# Side-chain replacements in a minibinder against a bacterial DNA methyltransferase

The site on bacterial methylated-DNA--protein-cysteine methyltransferase posed a mixed chemical problem. Its alanine- and glycine-rich stretches offered little side chain to grip and left backbone exposed, while nearby arginines presented both charged tips and long aliphatic stems.

Target sequence: MIEWTEICLTDDLTVRLVTSKLGLRAINFRLSEPVEGERNDSNPIARETARQLAAYFDGRLRSFDLALDLQGTAFQTRVWRELERIPYGKTRSYLQIAEAIASPKAVRAVGAANGANPIPIVIPCHRVIGSTGRLVGYGGGLPLKKRLLTLEGALALDLRW

Starting binder, 73 residues: SEQQEREDARSEEHFREFFAYLDEMGEWVPEDVEAMLETFRHMLANPDYHNGSPRVIEEIEDFVARLERIRAQ

In the starting model, the binder's first helix ran from target Arg30 past the glycine-rich loop around target Tyr138. The following loop and second helix surrounded target Arg108, and that helix continued over target Ala112 and Thr73 into another loop.

All structures and effects on binding described here were computed, not measured. Each mutant was made from, and compared with, the best design up to that point, called the working design.

## 1. Glu17Pro

Under Glu17Pro, predicted affinity for the target went up. In the first helix, glutamate had only grazed target Gly137 and Leu142, and proline lay just as loosely against Val136 and Gly137. These contacts did not explain the gain, although elsewhere binder Glu31 reached target Ser103 and binder His42 hydrogen-bonded to target Gln76. The replacement was carried forward.

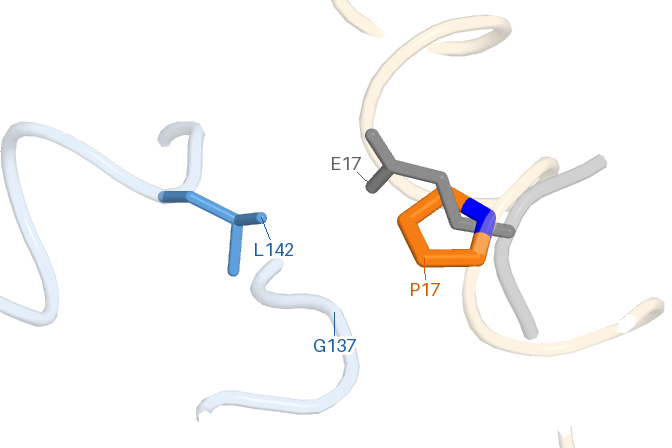
Glu17Pro beside target Gly137 and Leu142, with the old side chain in gray, the new one in orange and target residues in blue. These views use one predicted model apiece and draw its polar contacts as dashes; the text goes by what most predictions agree on, which may be fewer bonds.

## 2. His50Tyr

The His50Tyr change seemed to help predicted binding. Histidine, in the loop after the second helix, had made only glancing contact with target Arg30 and Glu33. Tyrosine instead lay against target Trp80 and Ala116 and hydrogen-bonded to Gln76, suggesting that this patch suited an aromatic ring with a polar tip. It joined the working design.

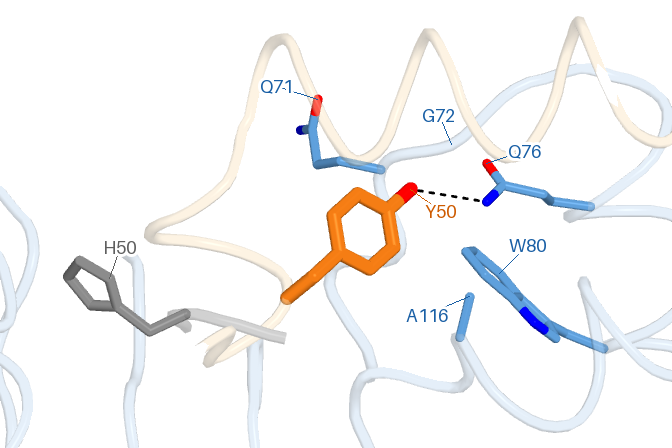
His50Tyr with target Gln76, Trp80 and Ala116, the old binder laid onto the new pose.

## 3. Gln3Phe, Glu27Asp and Tyr49His

The mutant carrying Gln3Phe, Glu27Asp and Tyr49His was predicted to bind less tightly than the working design. Binder positions 3 and 27 had little target contact before or after. Binder Tyr49 had rested on target Arg25, Gln71 and Pro118 and bonded to the Gln71 backbone, whereas histidine only brushed them. The smaller ring was a plausible cause, but its effect was not isolated, and none of the three was kept.

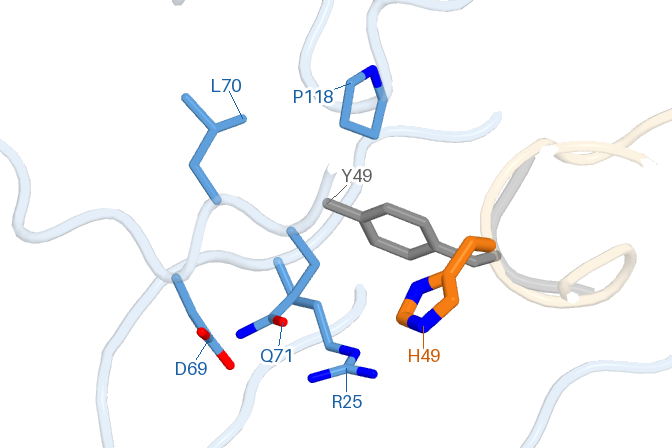
Tyr49His with target Arg25, Gln71 and Pro118.

## 4. Met36Trp

With Met36Trp in place, modelled binding was far weaker than for the working design. Methionine in the second helix had lain against target Arg108 and Ala109, but the mutant could not be placed reliably on the target. A rigid indole was probably too large for this close approach of helices. Methionine was retained.

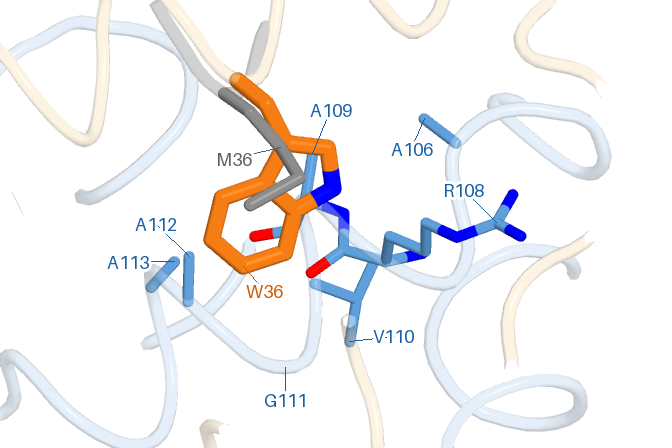
Met36Trp laid onto the earlier design's pose, with target Arg108, Ala109 and Ala112.

## 5. Thr39Phe

Against the working design, Thr39Phe was predicted to give a much poorer binder. Threonine, a turn further along the second helix, had fitted against target Gln76 and Ala112. No dependable binding arrangement emerged with phenylalanine, which suggested too little room for a ring. The mutant was set aside.

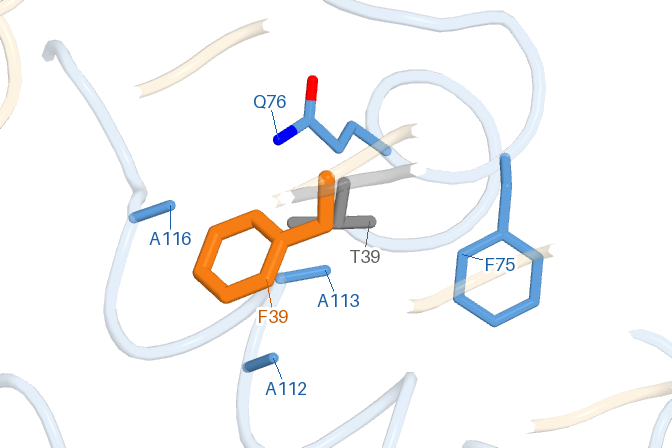
Thr39Phe with target Phe75, Gln76, Ala112 and Ala116.

## 6. Glu7Ile

The next replacement, Glu7Ile, did not appreciably change predicted binding. Glutamate, early in the first helix, had formed hydrogen bonds along target Arg30, Leu31 and Ser32, while isoleucine merely skimmed target Asp12 and Phe29. Those bonds may have been worth little in competition with water, or were offset by new contacts such as a backbone bond from binder Asn51 to target Arg30. Glutamate stayed.

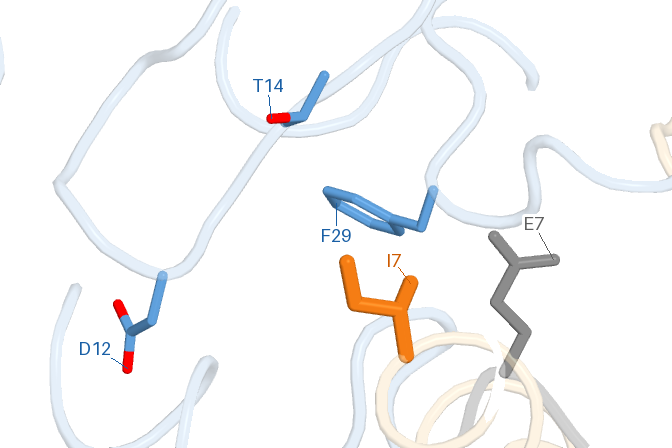
Glu7Ile with target Asp12, Thr14 and Phe29, the old binder laid onto the new pose.

## 7. Asp48Glu

Under Asp48Glu, computed affinity held steady. This loop residue kept its charge and exchanged a marginal contact with target Pro34 for one with Asn28. Binder Ser11, Glu13 and His14 lost contacts with target Arg30, Leu142 and Gly115, respectively, while others formed, at no evident net cost. The replacement was not adopted.

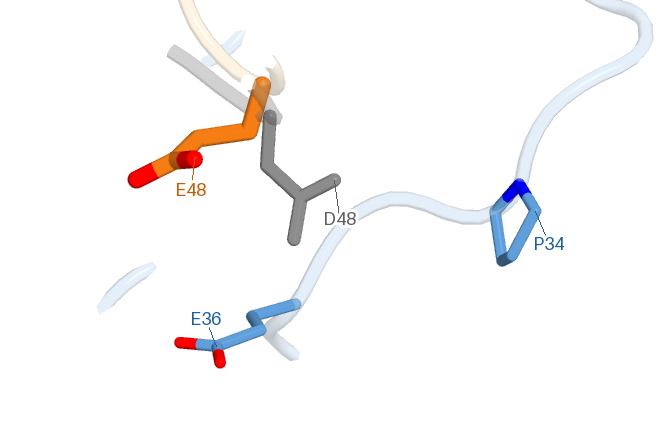
Asp48Glu with target Pro34 and Glu36.

## 8. Ser11Tyr, Pro17Phe and Glu27Trp

Together, Ser11Tyr, Pro17Phe and Glu27Trp seemed to do nothing to predicted binding. Tyrosine traded serine's hydrogen bond to target Arg30 for packing against Arg30 and Gly139, phenylalanine reached target Leu142, and the tryptophan backbone bonded to target Arg108. Binder Arg10 meanwhile lost its hold on target Phe29 and Gly140, so gains and losses may have cancelled. None was kept.

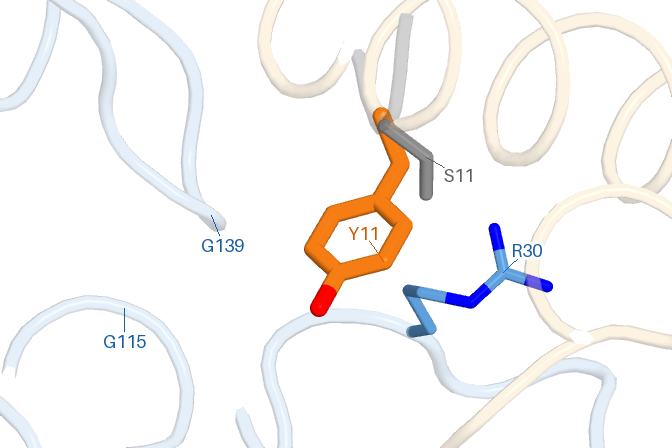
Ser11Tyr with target Arg30, Gly115 and Gly139.

## 9. His42Leu

The His42Leu mutant was predicted to bind far less tightly than the working design. Histidine, late in the second helix, had covered target Gly72 and Thr73, whereas leucine retained only Gly72. A purely nonpolar side chain probably matched this stretch of backbone and hydroxyl groups poorly. Histidine remained.

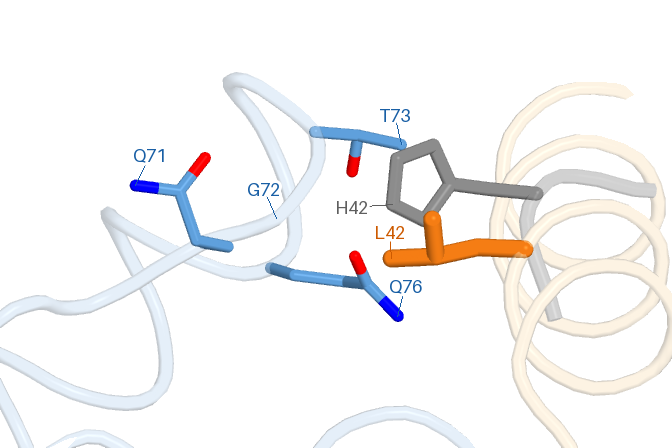
His42Leu with target Gln71, Gly72, Thr73 and Gln76.

## 10. Met36Ile

With Met36Ile in place, predicted binding was weaker than for the working design. Isoleucine preserved methionine's contacts with target Arg108 and Ala109 and added Ala112, so lost local contact was not the explanation. Its branched shape may have fitted less easily than a flexible chain, and binder Tyr21 also parted from target Arg134. The replacement was dropped.

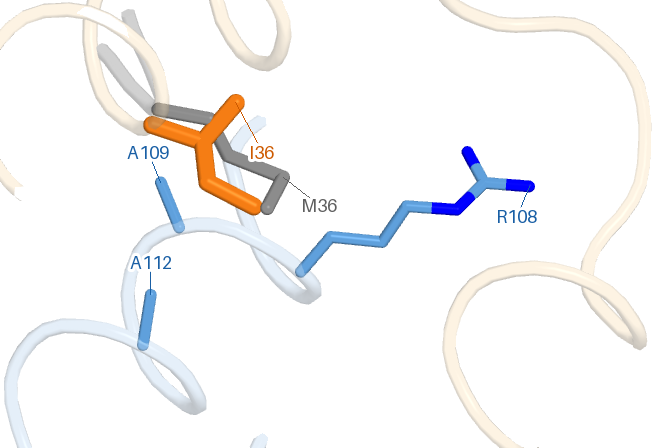
Met36Ile with target Arg108, Ala109 and Ala112.

## 11. Tyr21Phe

Against the working design, Tyr21Phe was predicted to give a poorer binder. Tyrosine in the first helix had spanned target Tyr94, Gly130, Arg134 and Val136, but phenylalanine held only Val136. The hydroxyl apparently supplied useful reach toward the more polar neighbours, even without an identified hydrogen bond. Tyrosine was retained.

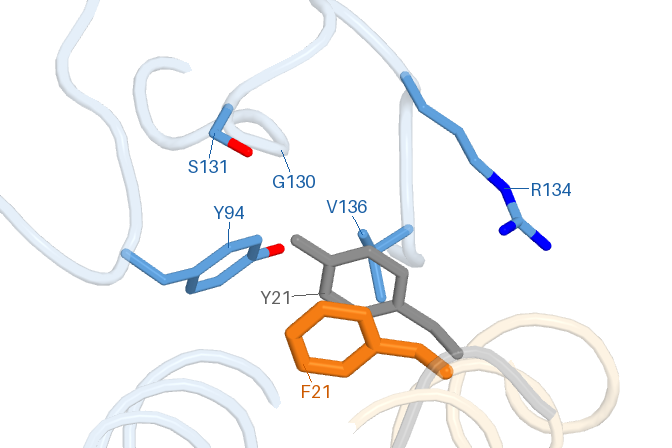
Tyr21Phe with target Tyr94, Gly130, Arg134 and Val136.

## 12. Glu38Asn

Glu38Asn came next, and it greatly hurt modelled binding. Glutamate in the second helix had leaned on target Thr73, which the shorter, neutral asparagine scarcely reached. Binder Tyr49 also lost its bond to the target Gln71 backbone and its contact with Pro118. The damage may therefore have spread to the adjoining loop, though length and charge were not separated. The mutant was discarded.

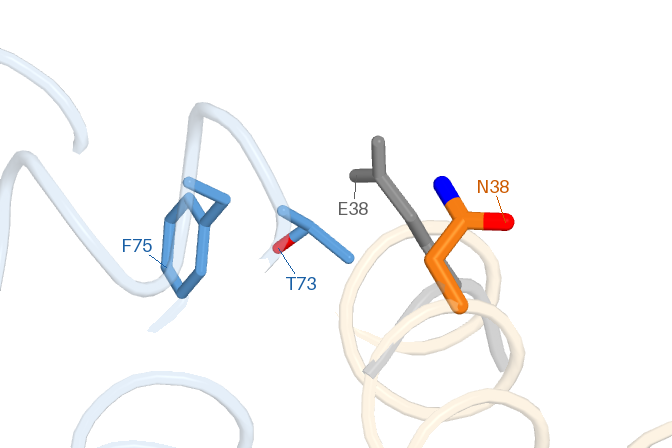
Glu38Asn with target Thr73 and Phe75.

## 13. Thr39Tyr

Under Thr39Tyr, predicted affinity fell sharply. Threonine's packing against target Gln76 and Ala112 gave way to faint contact with Ala112 and Ala116. The binder shifted, and its distant Glu7 lost bonds to target Arg30 and Leu31. As with phenylalanine, the ring appeared too bulky for the space, and threonine stayed.

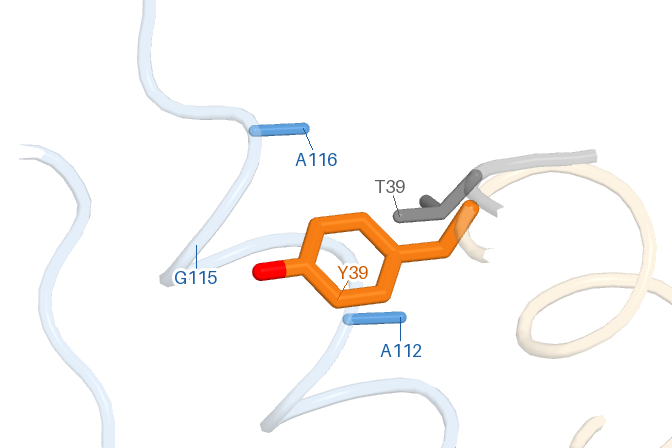
Thr39Tyr with target Ala112, Gly115 and Ala116, the old binder laid onto the new pose.

## 14. Phe15Tyr

The Phe15Tyr change seemed to hurt computed binding. Phenylalanine in the first helix had made no consistent target contact, and tyrosine only grazed target Gly115. The contacts offered no clear explanation, although a hydroxyl could have disturbed the binder's own packing. It was not carried forward.

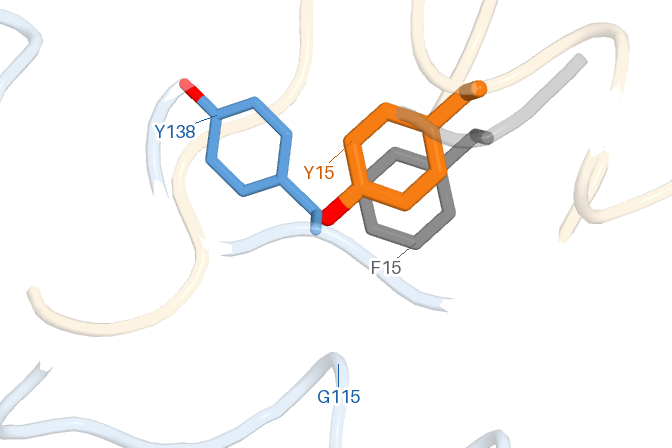
Phe15Tyr with target Gly115 and Tyr138.

## 15. Met36Glu

The Met36Glu mutant was predicted to bind much less tightly than the working design. Glutamate still lay against target Arg108 and Ala109 but formed no salt bridge, so it probably paid for burying a charge without compensation. Binder Glu38 and Tyr50 also lost their packing with target Thr73 and Trp80, respectively. Methionine again remained.

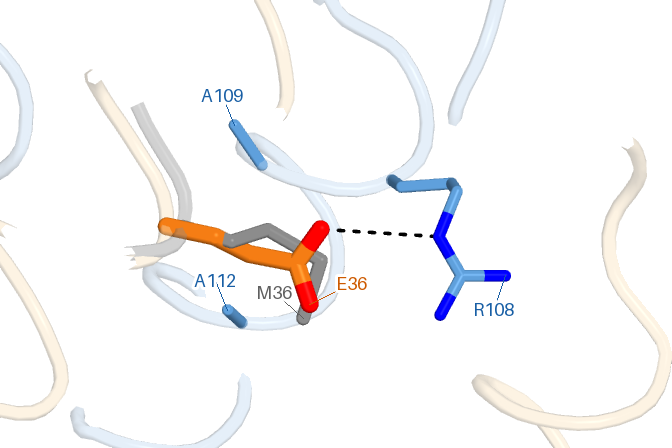
Met36Glu with target Arg108, Ala109 and Ala112.

## 16. His42Asn

With His42Asn in place, modelled binding was weaker than for the working design. Asparagine kept contact with target Thr73 and gained a hydrogen bond to Gln76, but gave up Gly72. The penalty was smaller than with leucine, consistent with a site that favored both polarity and the breadth of the imidazole ring. Histidine was kept.

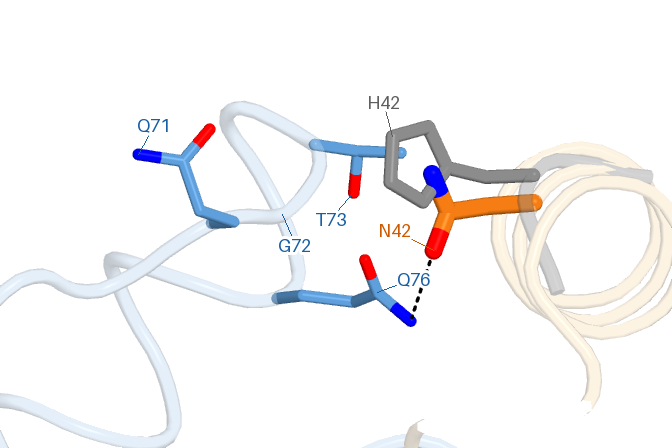
His42Asn with target Gln71, Gly72, Thr73 and Gln76.

## 17. Trp28Phe, Tyr49Glu and Gly52Leu

Against the working design, Trp28Phe, Tyr49Glu and Gly52Leu together were predicted to give a far poorer binder. Phenylalanine, like tryptophan, lay against target Arg108. Glutamate formed a salt bridge with target Arg25 but lacked tyrosine's contacts with Gln71 and Pro118. Binder position 52 remained peripheral, brushing target Arg30 instead of Glu33. No single replacement could be blamed from this mutant, and the set was rejected.

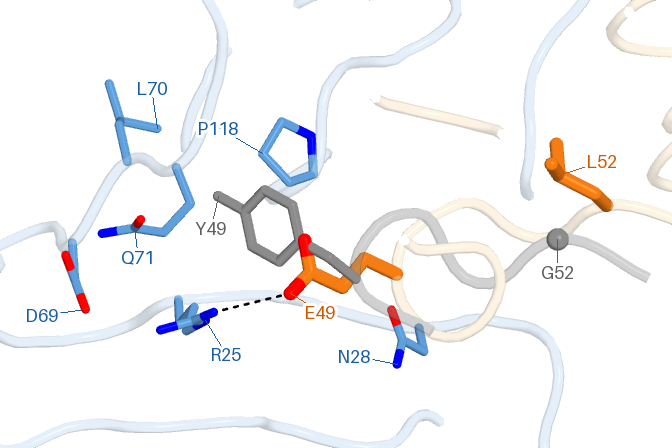
Tyr49Glu and Gly52Leu with target Arg25, Asn28, Gln71 and Pro118.

## 18. Gly52Leu

Taken alone, Gly52Leu greatly helped predicted binding. Leucine, like glycine, hardly met target Glu33, so direct contact did not explain the gain. It may have restrained a flexible loop and altered how the binder sat: binder Glu13 gained a backbone bond to target Tyr138, while binder Asp8 lost its salt bridge with target Arg30. Leucine entered the working design. The preceding mutant's loss thus probably involved Trp28Phe, Tyr49Glu or both.

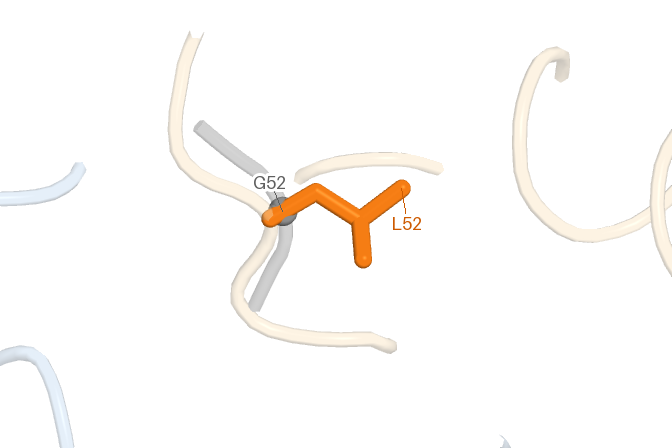
Gly52Leu, with no target residue close enough to be drawn.

## 19. Pro17Glu, Phe18Leu and Ala35Leu

Under Pro17Glu, Phe18Leu and Ala35Leu, predicted affinity went up. The restored glutamate lay against target Gly137, where proline had met Val136. Binder Leu18 only skimmed target Gly111, Ala112 and Val136, which phenylalanine had covered, and the backbone bond to Val136 disappeared. Binder Leu35 kept alanine's contact with target Phe75 and extended to Ala109. Fuller nonpolar packing or removal of a helical proline could have contributed, but neither was isolated. All three were carried forward.

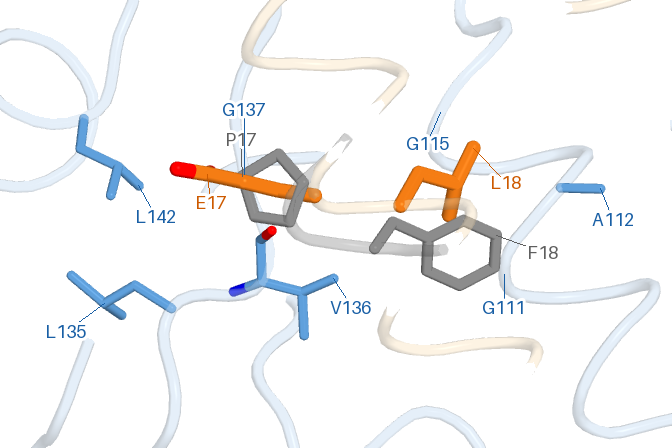
Phe18Leu and Pro17Glu with target Gly111, Ala112, Val136 and Gly137.

## The final design

Mutant 19 was the best design overall and was predicted to bind far better than the starting binder. It differed from the start by Phe18Leu, Ala35Leu, His50Tyr and Gly52Leu, position 17 having returned to glutamate, and its interface was modelled with confidence.

Final sequence: SEQQEREDARSEEHFRELFAYLDEMGEWVPEDVELMLETFRHMLANPDYYNLSPRVIEEIEDFVARLERIRAQ

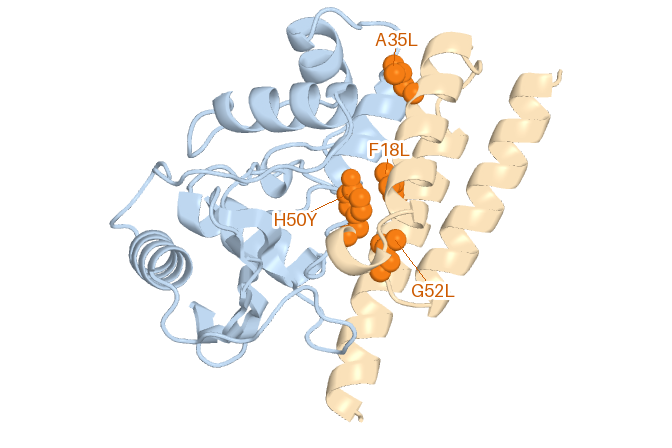
The whole final complex, with the target in pale blue, the binder in pale orange and side chains that differ from the start as orange spheres.

## What the predictions favored

At the centre of the modelled interface, binder Leu22, Met25, Trp28, Asp32 and Met36 enclosed target Arg108, with binder backbone groups supplying hydrogen bonds. Of these, only position 36 was varied alone, and the predictions favored flexible, nonpolar methionine over branched, bulky or charged alternatives. Further along the second helix, they favored small threonine at 39 against target Ala112, glutamate at 38 beside target Thr73, and a polar ring at 42 over target Gly72 and Thr73. Leucines at binder positions 18 and 35 were supported only as part of a combination.

On the flanks, the predictions favored tyrosine where nonpolar and polar groups met: at binder position 21 near target Tyr94 and Val136, at 50 against target Trp80 and Gln76, and, less certainly, at 49 beside target Gln71 and Pro118. They also preferred phenylalanine at binder position 15 and leucine at 52 despite little direct contact, while positions 7 and 48 tolerated the replacements tried.

The changes to avoid, by these predictions, were aromatic bulk at binder positions 36 and 39, a negative charge or early branching at 36, a short neutral side chain at 38, leucine or asparagine at 42, and loss of the hydroxyl at 21.